# Designing a nanobody against CKL_1410

The target is the UPF0102 protein CKL_1410 from Clostridium kluyveri.

Target sequence: MHSFNKDIGSLGEDIAKNYLNQIGYTVLERNFRCKVGEIDIIGKDGDYICFIEVKSRYGKLYGNPCESVNYPKRLKIYKAANIYMLRKKLFKFNFRFDVIEIIFNTYNDVPSIKLIKDAFQI

Starting nanobody, numbered sequentially along the chain: QVQLQESGGGLVQAGGSLRLSCAKSGRTKLKFAMGWFRQAPGKEREFVAAIDWIDGSTNYADSVKGRFTILRDKGMNTAYLQMNSLEPEDTAVYYCAAGALIDDWDDELSFWGQGTQVTVSS

All structures and binding outcomes here are computational estimates, and none has been measured.

## CDR2 and the end of CDR3

The starting nanobody is the first working design. Its I54 rests on target L75, Y78 and I122, D55 grazes target L75 and K79, E108 has no steady partner, and F111 lies against target L86 and F91. Is a variant with I54L, D55R, E108D and F111L predicted to bind worse?

Yes, worse, so it is set aside. L54 keeps only target L75, R55 finds no partner, D108 brushes target R87, and L111 keeps the old contacts. Binder W53 moves onto target Y78 and I122, but T28 and K31 lose hydrogen bonds to the target's backbone, which may contribute to the decline.

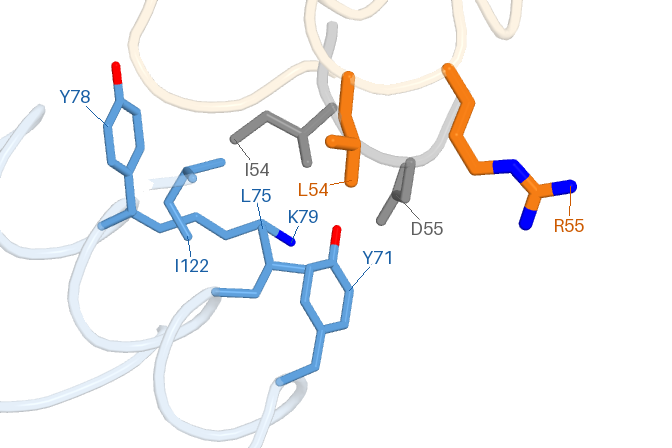
I54L and D55R near target Y71, L75, Y78, K79 and I122, with old side chains gray, new ones orange and target residues blue. The close-ups each come from a single predicted structure, whose polar contacts are dashed; the description keeps to bonds found in a majority of the models.

Binder L30 in CDR1 touches target M85, F91 and F95, while D104 in CDR3 grazes target K35. How is a variant with L30Q, I54V, D104E and F111Y expected to bind compared with the working design?

More weakly, in the prediction. E104 gains a salt bridge to target K35 and Y111 keeps its partners, but Q30 loses target F91, V54 loses target L75, and T28 loses its hydrogen bond. The new charge pair apparently cannot make up for thinner hydrophobic packing.

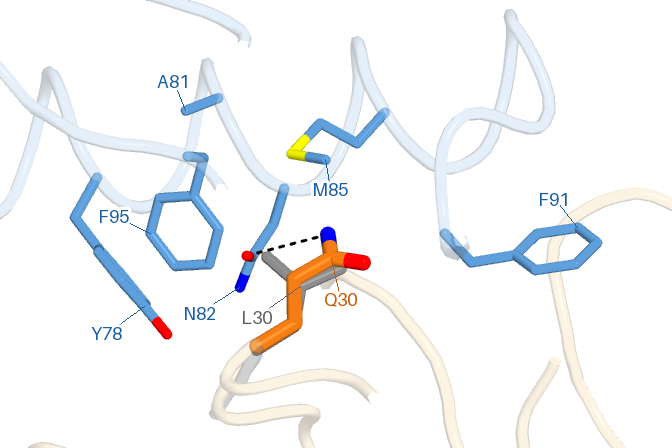
L30Q near target Y78, A81, N82, M85, F91 and F95.

I54L and F111K change the binder residues on the target's L75 and F91 patches, respectively. Is this variant modelled as a stronger binder or a weaker one?

A far weaker one, with no reliable docking position. I54L still allowed docking in the first variant, so suspicion falls on F111K, which would put a charge against hydrophobic target L86 and F91.

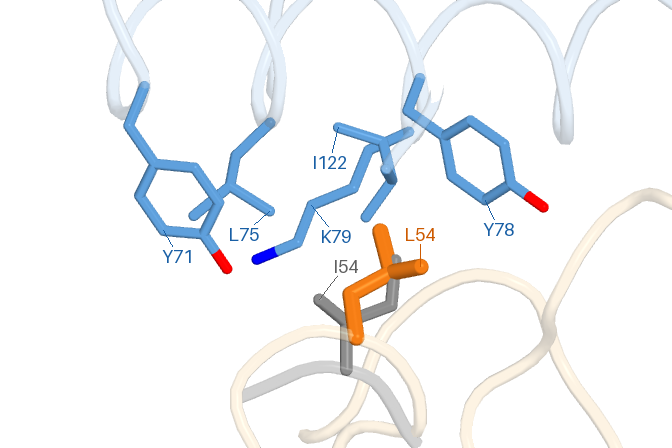
I54L near target Y71, L75, Y78, K79 and I122.

## CDR3 along the target helix

Binder A100 sits against target N82 and I83, and D103 forms a salt bridge with target K35. Is a variant with A100I, D103W, E108W and F111Y predicted to bind worse than the working design?

Yes, far worse, and it cannot be placed with confidence. Isoleucine may be too bulky where alanine meets the helix, and tryptophan cannot form the salt bridge, but the effects cannot be separated.

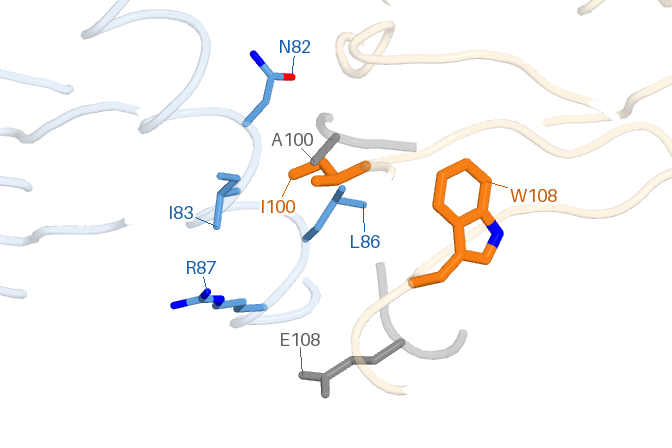
A100I and E108W near target N82, I83, L86 and R87.

Binder L101 touches target K35, V36 and I83, and L109 touches target L86 and R87. How does predicted binding change with L101F and L109A?

It weakens. F101 keeps the same partners, while the shorter A109 no longer reaches target R87. Binder T28 and K31 also lose hydrogen bonds, suggesting that the change in fit spreads to CDR1.

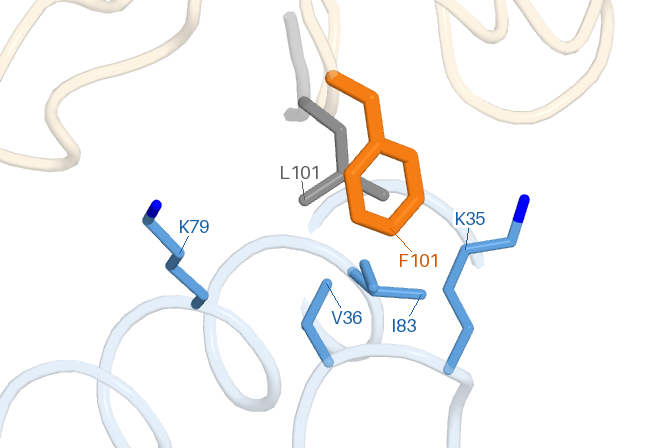
L101F near target K35, V36, K79 and I83.

I54F and L101Y put aromatic rings on the target's L75 and V36 patches, in place of aliphatic side chains. Is the expected result a stronger binder or a weaker one?

A weaker one. Y101 keeps leucine's partners, but F54 touches target L75 and K79, leaving Y78 and I122 to binder W53. The same CDR1 hydrogen bonds disappear, so the rings may shift the nanobody without improving its fit.

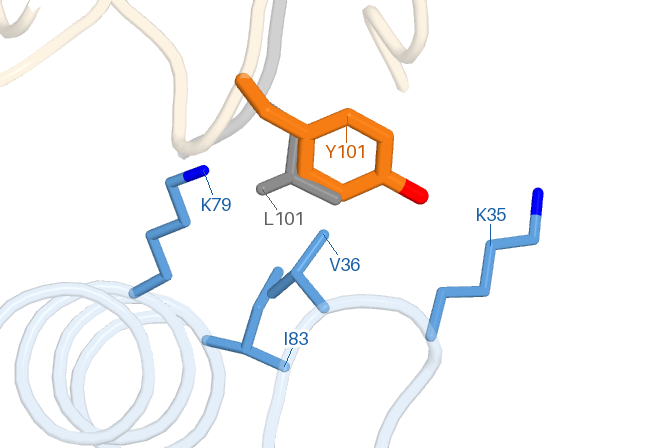
L101Y near target K35, V36, K79 and I83.

D55E lengthens a marginal CDR2 contact, while L101I, L109W and F111Q alter binder residues covering target I83, L86 and F91. Is this variant predicted to bind worse?

Yes, far worse, with no dependable complex. A bulky tryptophan and a polar glutamine beside target L86 are plausible causes, though neither is tested alone.

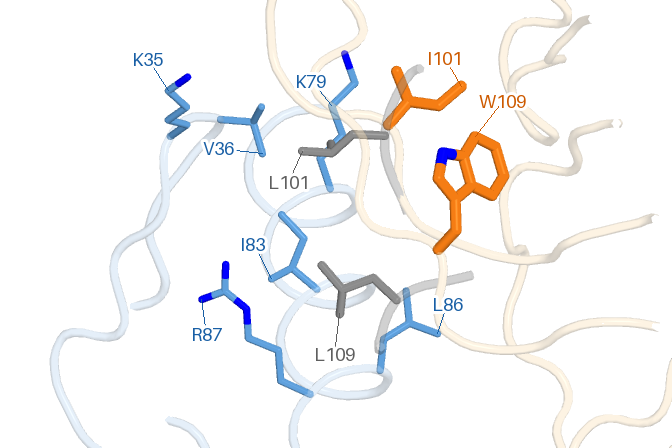
L101I and L109W near target K35, V36, K79, I83, L86 and R87.

## CDR1 and its neighbouring loops

Binder K29 lies against target F95. K31 rests on target Y78, hydrogen bonds through its backbone to Y78 and N82, and also bonds to the backbone of target I122. How is a variant with K29L and K31I expected to bind?

Far more weakly than the working design, by the prediction, and its placement is uncertain. Isoleucine has no side-chain hydrogen bond donor, and its branching might disturb the backbone bonds, so K31I is the likelier culprit.

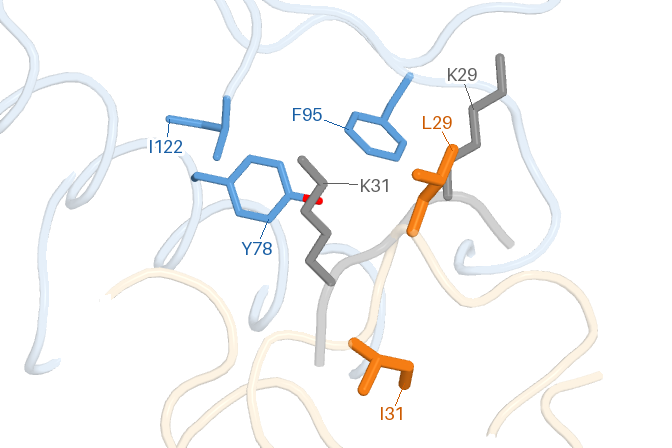
K31I and K29L laid onto the working design's pose, near target Y78, F95 and I122.

Binder F32 touches target L86. F32I comes with I54E, L101W and D103Y, which alter contacts around target Y78, V36 and K35. Is this a stronger or a weaker predicted binder?

A far weaker one, with no settled binding position. Glutamate probably suits the hydrophobic patch under position 54 poorly, though any of these substitutions could contribute.

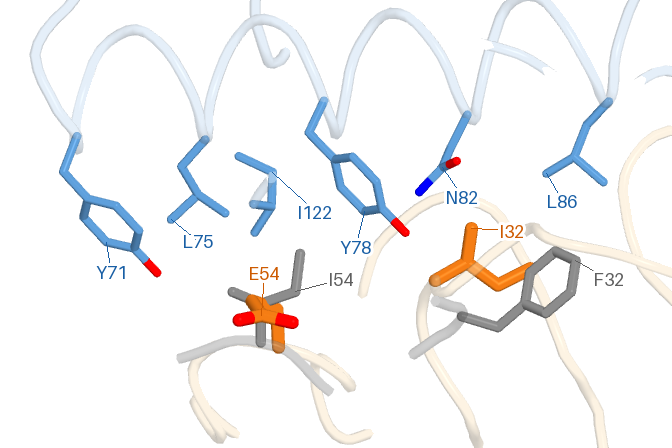
I54E and F32I near target Y71, L75, Y78, N82, L86 and I122.

Binder R27 and E108 have no steady partners, while K29 touches target F95 and F32 touches target L86. Is a variant with R27W, K29H, F32L and E108D predicted to bind worse?

No, better, and it becomes the working design. H29 keeps target F95 and adds a backbone hydrogen bond to target Y78, while L32 settles against target N82. W27 has no steady contact, and D108 only grazes target L86 and R87. Binder L109 gains target I83, although D103 loses its salt bridge. A closer fit of CDR1 against the helix may explain the gain, but no single substitution can be credited.

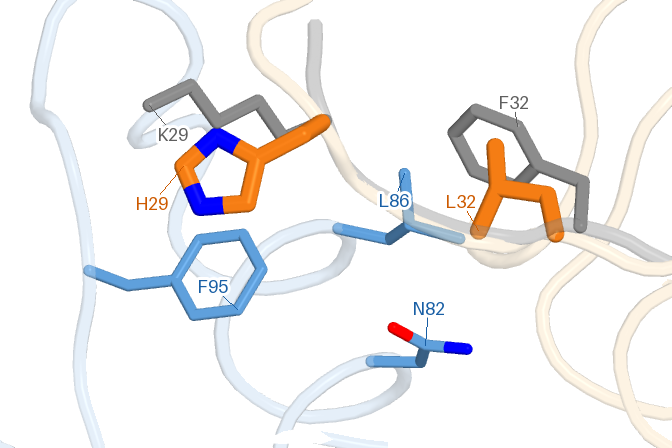
K29H and F32L near target N82, L86 and F95.

In this working design, L30 touches target M85 and F95, L109 touches target I83 and R87, and I54 and A100 keep their original partners. How does modelled binding respond to L30P, I54E, A100V and L109I?

It weakens greatly, and no convincing complex emerges. Proline could distort CDR1, glutamate again faces a hydrophobic patch, and valine may crowd the helix.

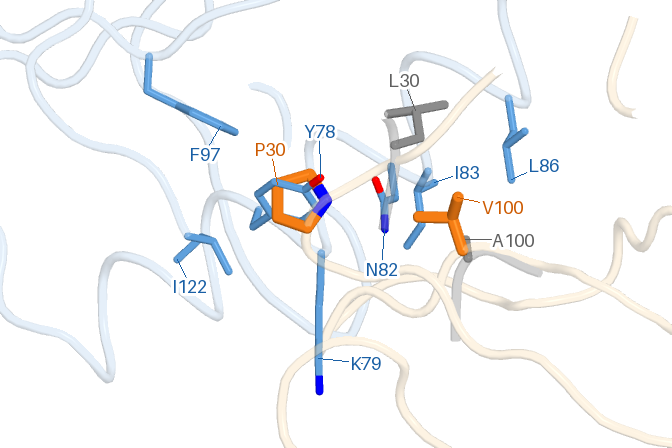
L30P and A100V laid onto the working design's pose, near target Y78, K79, N82, I83, L86, F97 and I122.

Binder L30 and L32 lie against target M85 and N82, G99 grazes target L86, and D104 now forms a salt bridge with target K35. Do L30I, L32I, G99S and D104L give a stronger or a weaker predicted binder?

A far weaker one that docks unreliably. Isoleucine branches closer to the backbone than leucine and may fit CDR1 poorly, while L104 cannot pair with the lysine's charge.

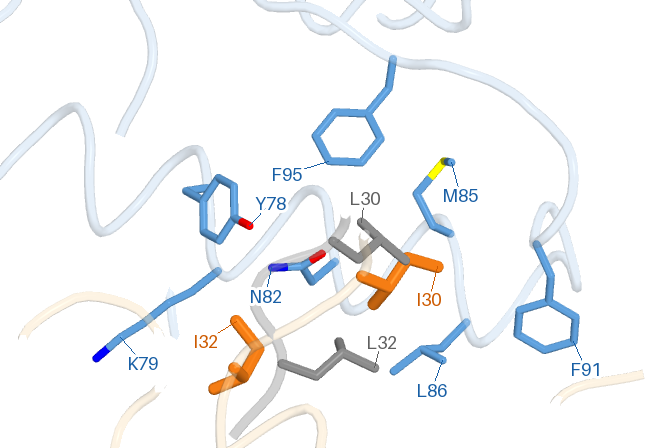
L30I and L32I near target Y78, K79, N82, M85, L86, F91 and F95.

## Where the loops meet around N82 and I83

Binder L101 now touches target K35, V36, K79 and I83, close to where L32 and A100 meet target N82. Is a variant with L32D, I54L, A100V and L101D predicted to bind worse?

Yes, far worse, with no trustworthy placement. Despite the nearby target lysines, burying aspartates where leucines sat is probably costly.

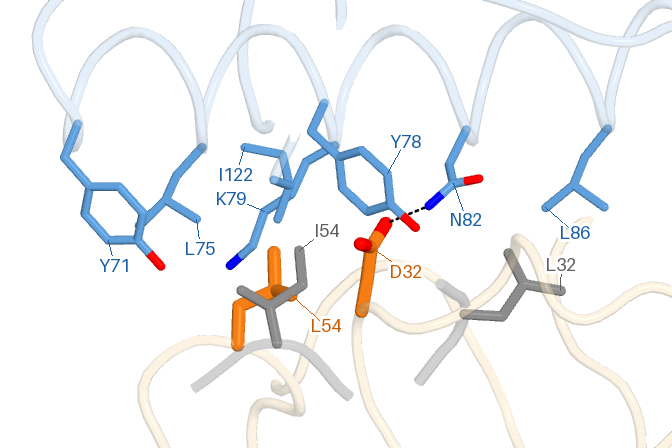
I54L and L32D near target Y71, L75, Y78, K79, N82, L86 and I122.

Binder G99 and D103 only brush target L86 and K35, respectively, while L101 covers target V36 and I83, and F111 covers L86 and F91. How is a variant with G99R, L101W, D103T and F111L expected to bind?

Far more weakly, although the model still places it. R99 merely grazes target L86, W101 loses target K79, T103 has no partner, and L111 keeps its contacts. Binder K31 loses its backbone bond to target N82, and L109 leaves target I83. Added bulk may push the loops off the helix, though these changes only partly explain so large a drop.

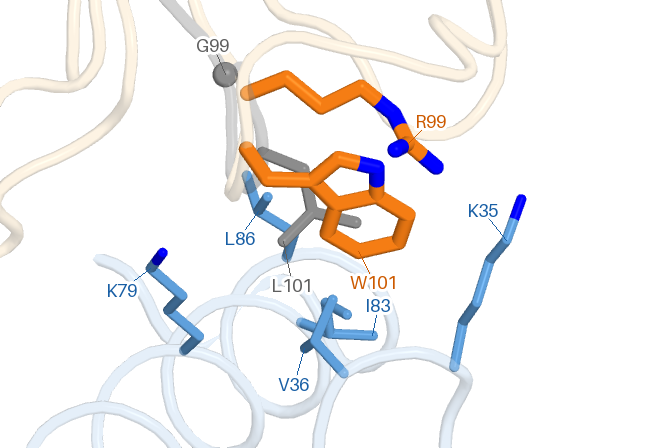
L101W and G99R near target K35, V36, K79, I83 and L86.

I54M and A100D alter packing on target Y78 and I83, D104Q replaces the partner of target K35, and D108M changes a faint contact with target L86 and R87. Is the modelled binder stronger or weaker?

Far weaker, with no clear docking position. Aspartate may be both too large and too polar for position 100, and glutamine gives up the salt bridge.

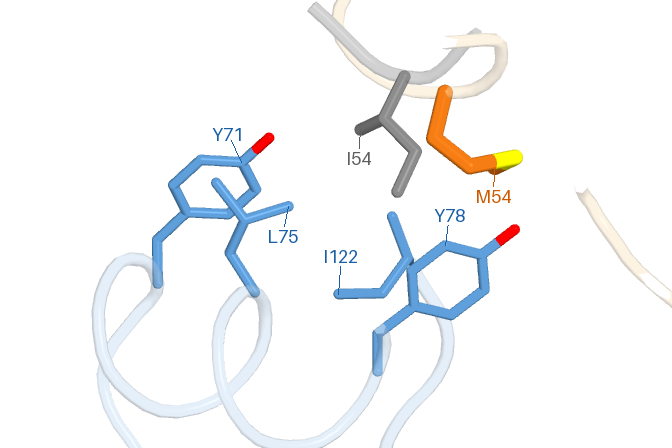
I54M near target Y71, L75, Y78 and I122.

L32I, A100F and L101G change the binder residues around target N82 and I83, and D108E restores the original residue near target R87. Is this variant predicted to bind worse?

Yes, far worse, again without a credible complex. Phenylalanine probably overfills alanine's space, while glycine removes the side chain covering target V36 and I83.

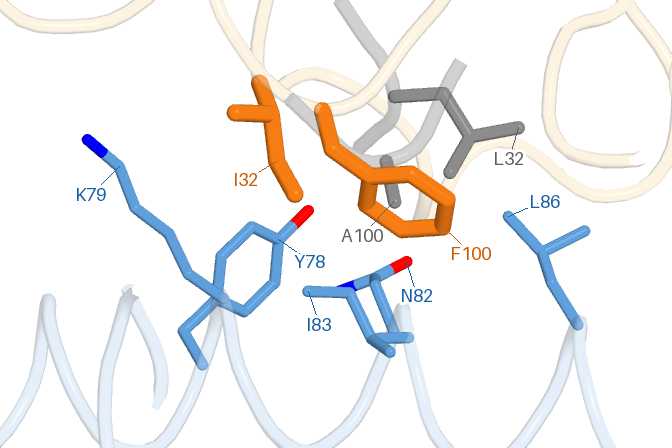
A100F and L32I near target Y78, K79, N82, I83 and L86.

Neither binder A33 in CDR1 nor D106 in CDR3 steadily touches the target. How is a variant with A33Y and D106S expected to bind compared with the working design?

More tightly, in the prediction, so both substitutions are kept. Y33 hydrogen bonds to target K79, while S106 has no steady partner. Binder D103 takes back the salt bridge to target K35 from D104, and L101 loses target K79. The tyrosine's new bond is the likeliest reason, though D106S could help indirectly.

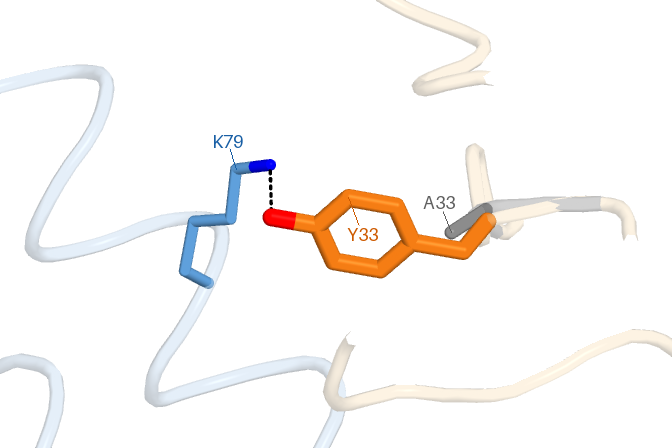
A33Y near target K79.

## What the target wants from a binder

The best design carries R27W, K29H, F32L, A33Y, D106S and E108D. It is predicted to bind far better than the starting nanobody, with a confidently modelled interface.

Final sequence: QVQLQESGGGLVQAGGSLRLSCAKSGWTHLKLYMGWFRQAPGKEREFVAAIDWIDGSTNYADSVKGRFTILRDKGMNTAYLQMNSLEPEDTAVYYCAAGALIDDWSDDLSFWGQGTQVTVSS

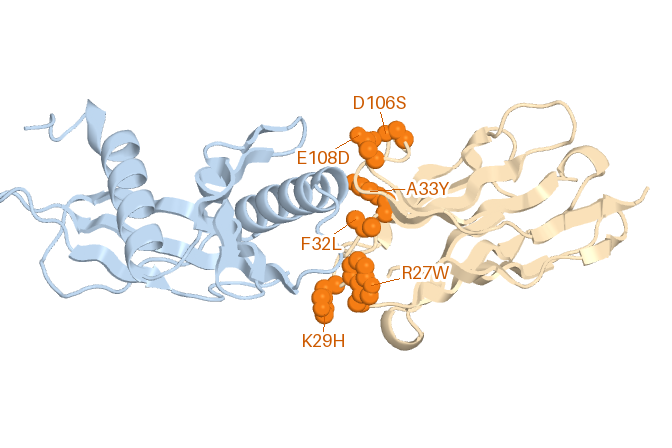
The whole final complex, with the target pale blue, the binder pale orange and side chains that differ from the start as orange spheres.

Substitutions always come in groups here, so preferences at single positions are inferences.

The predictions favor a CDR1 that lies closely along the target helix. Binder K31 hydrogen bonds to target Y78, N82 and I122, and H29 bonds to Y78 and N94 while resting on F95. Leucines at 30 and 32 cover target M85, F95, N82 and L86, and in the final model W27 reaches target F91.

They also favor hydrophobic side chains of the right size: I54 on target L75, Y78 and I122, a small A100 against N82 and I83, L101 on V36 and I83, L109 on I83 and R87, and F111 on L86 and F91. The target's lysines suit polar partners, with binder Y33 and D52 meeting K79 and an aspartate at 103 or 104 meeting K35.

The predictions argue against anything larger than alanine at binder position 100, aromatic rings at 101, isoleucine at 31 or 32, and charges at 32, 54, 101 or 111. Even conservative substitutions at 54 appear only in weaker predicted binders, whereas both gains include changes to CDR1 and leave I54, A100, L101, L109 and F111 in place.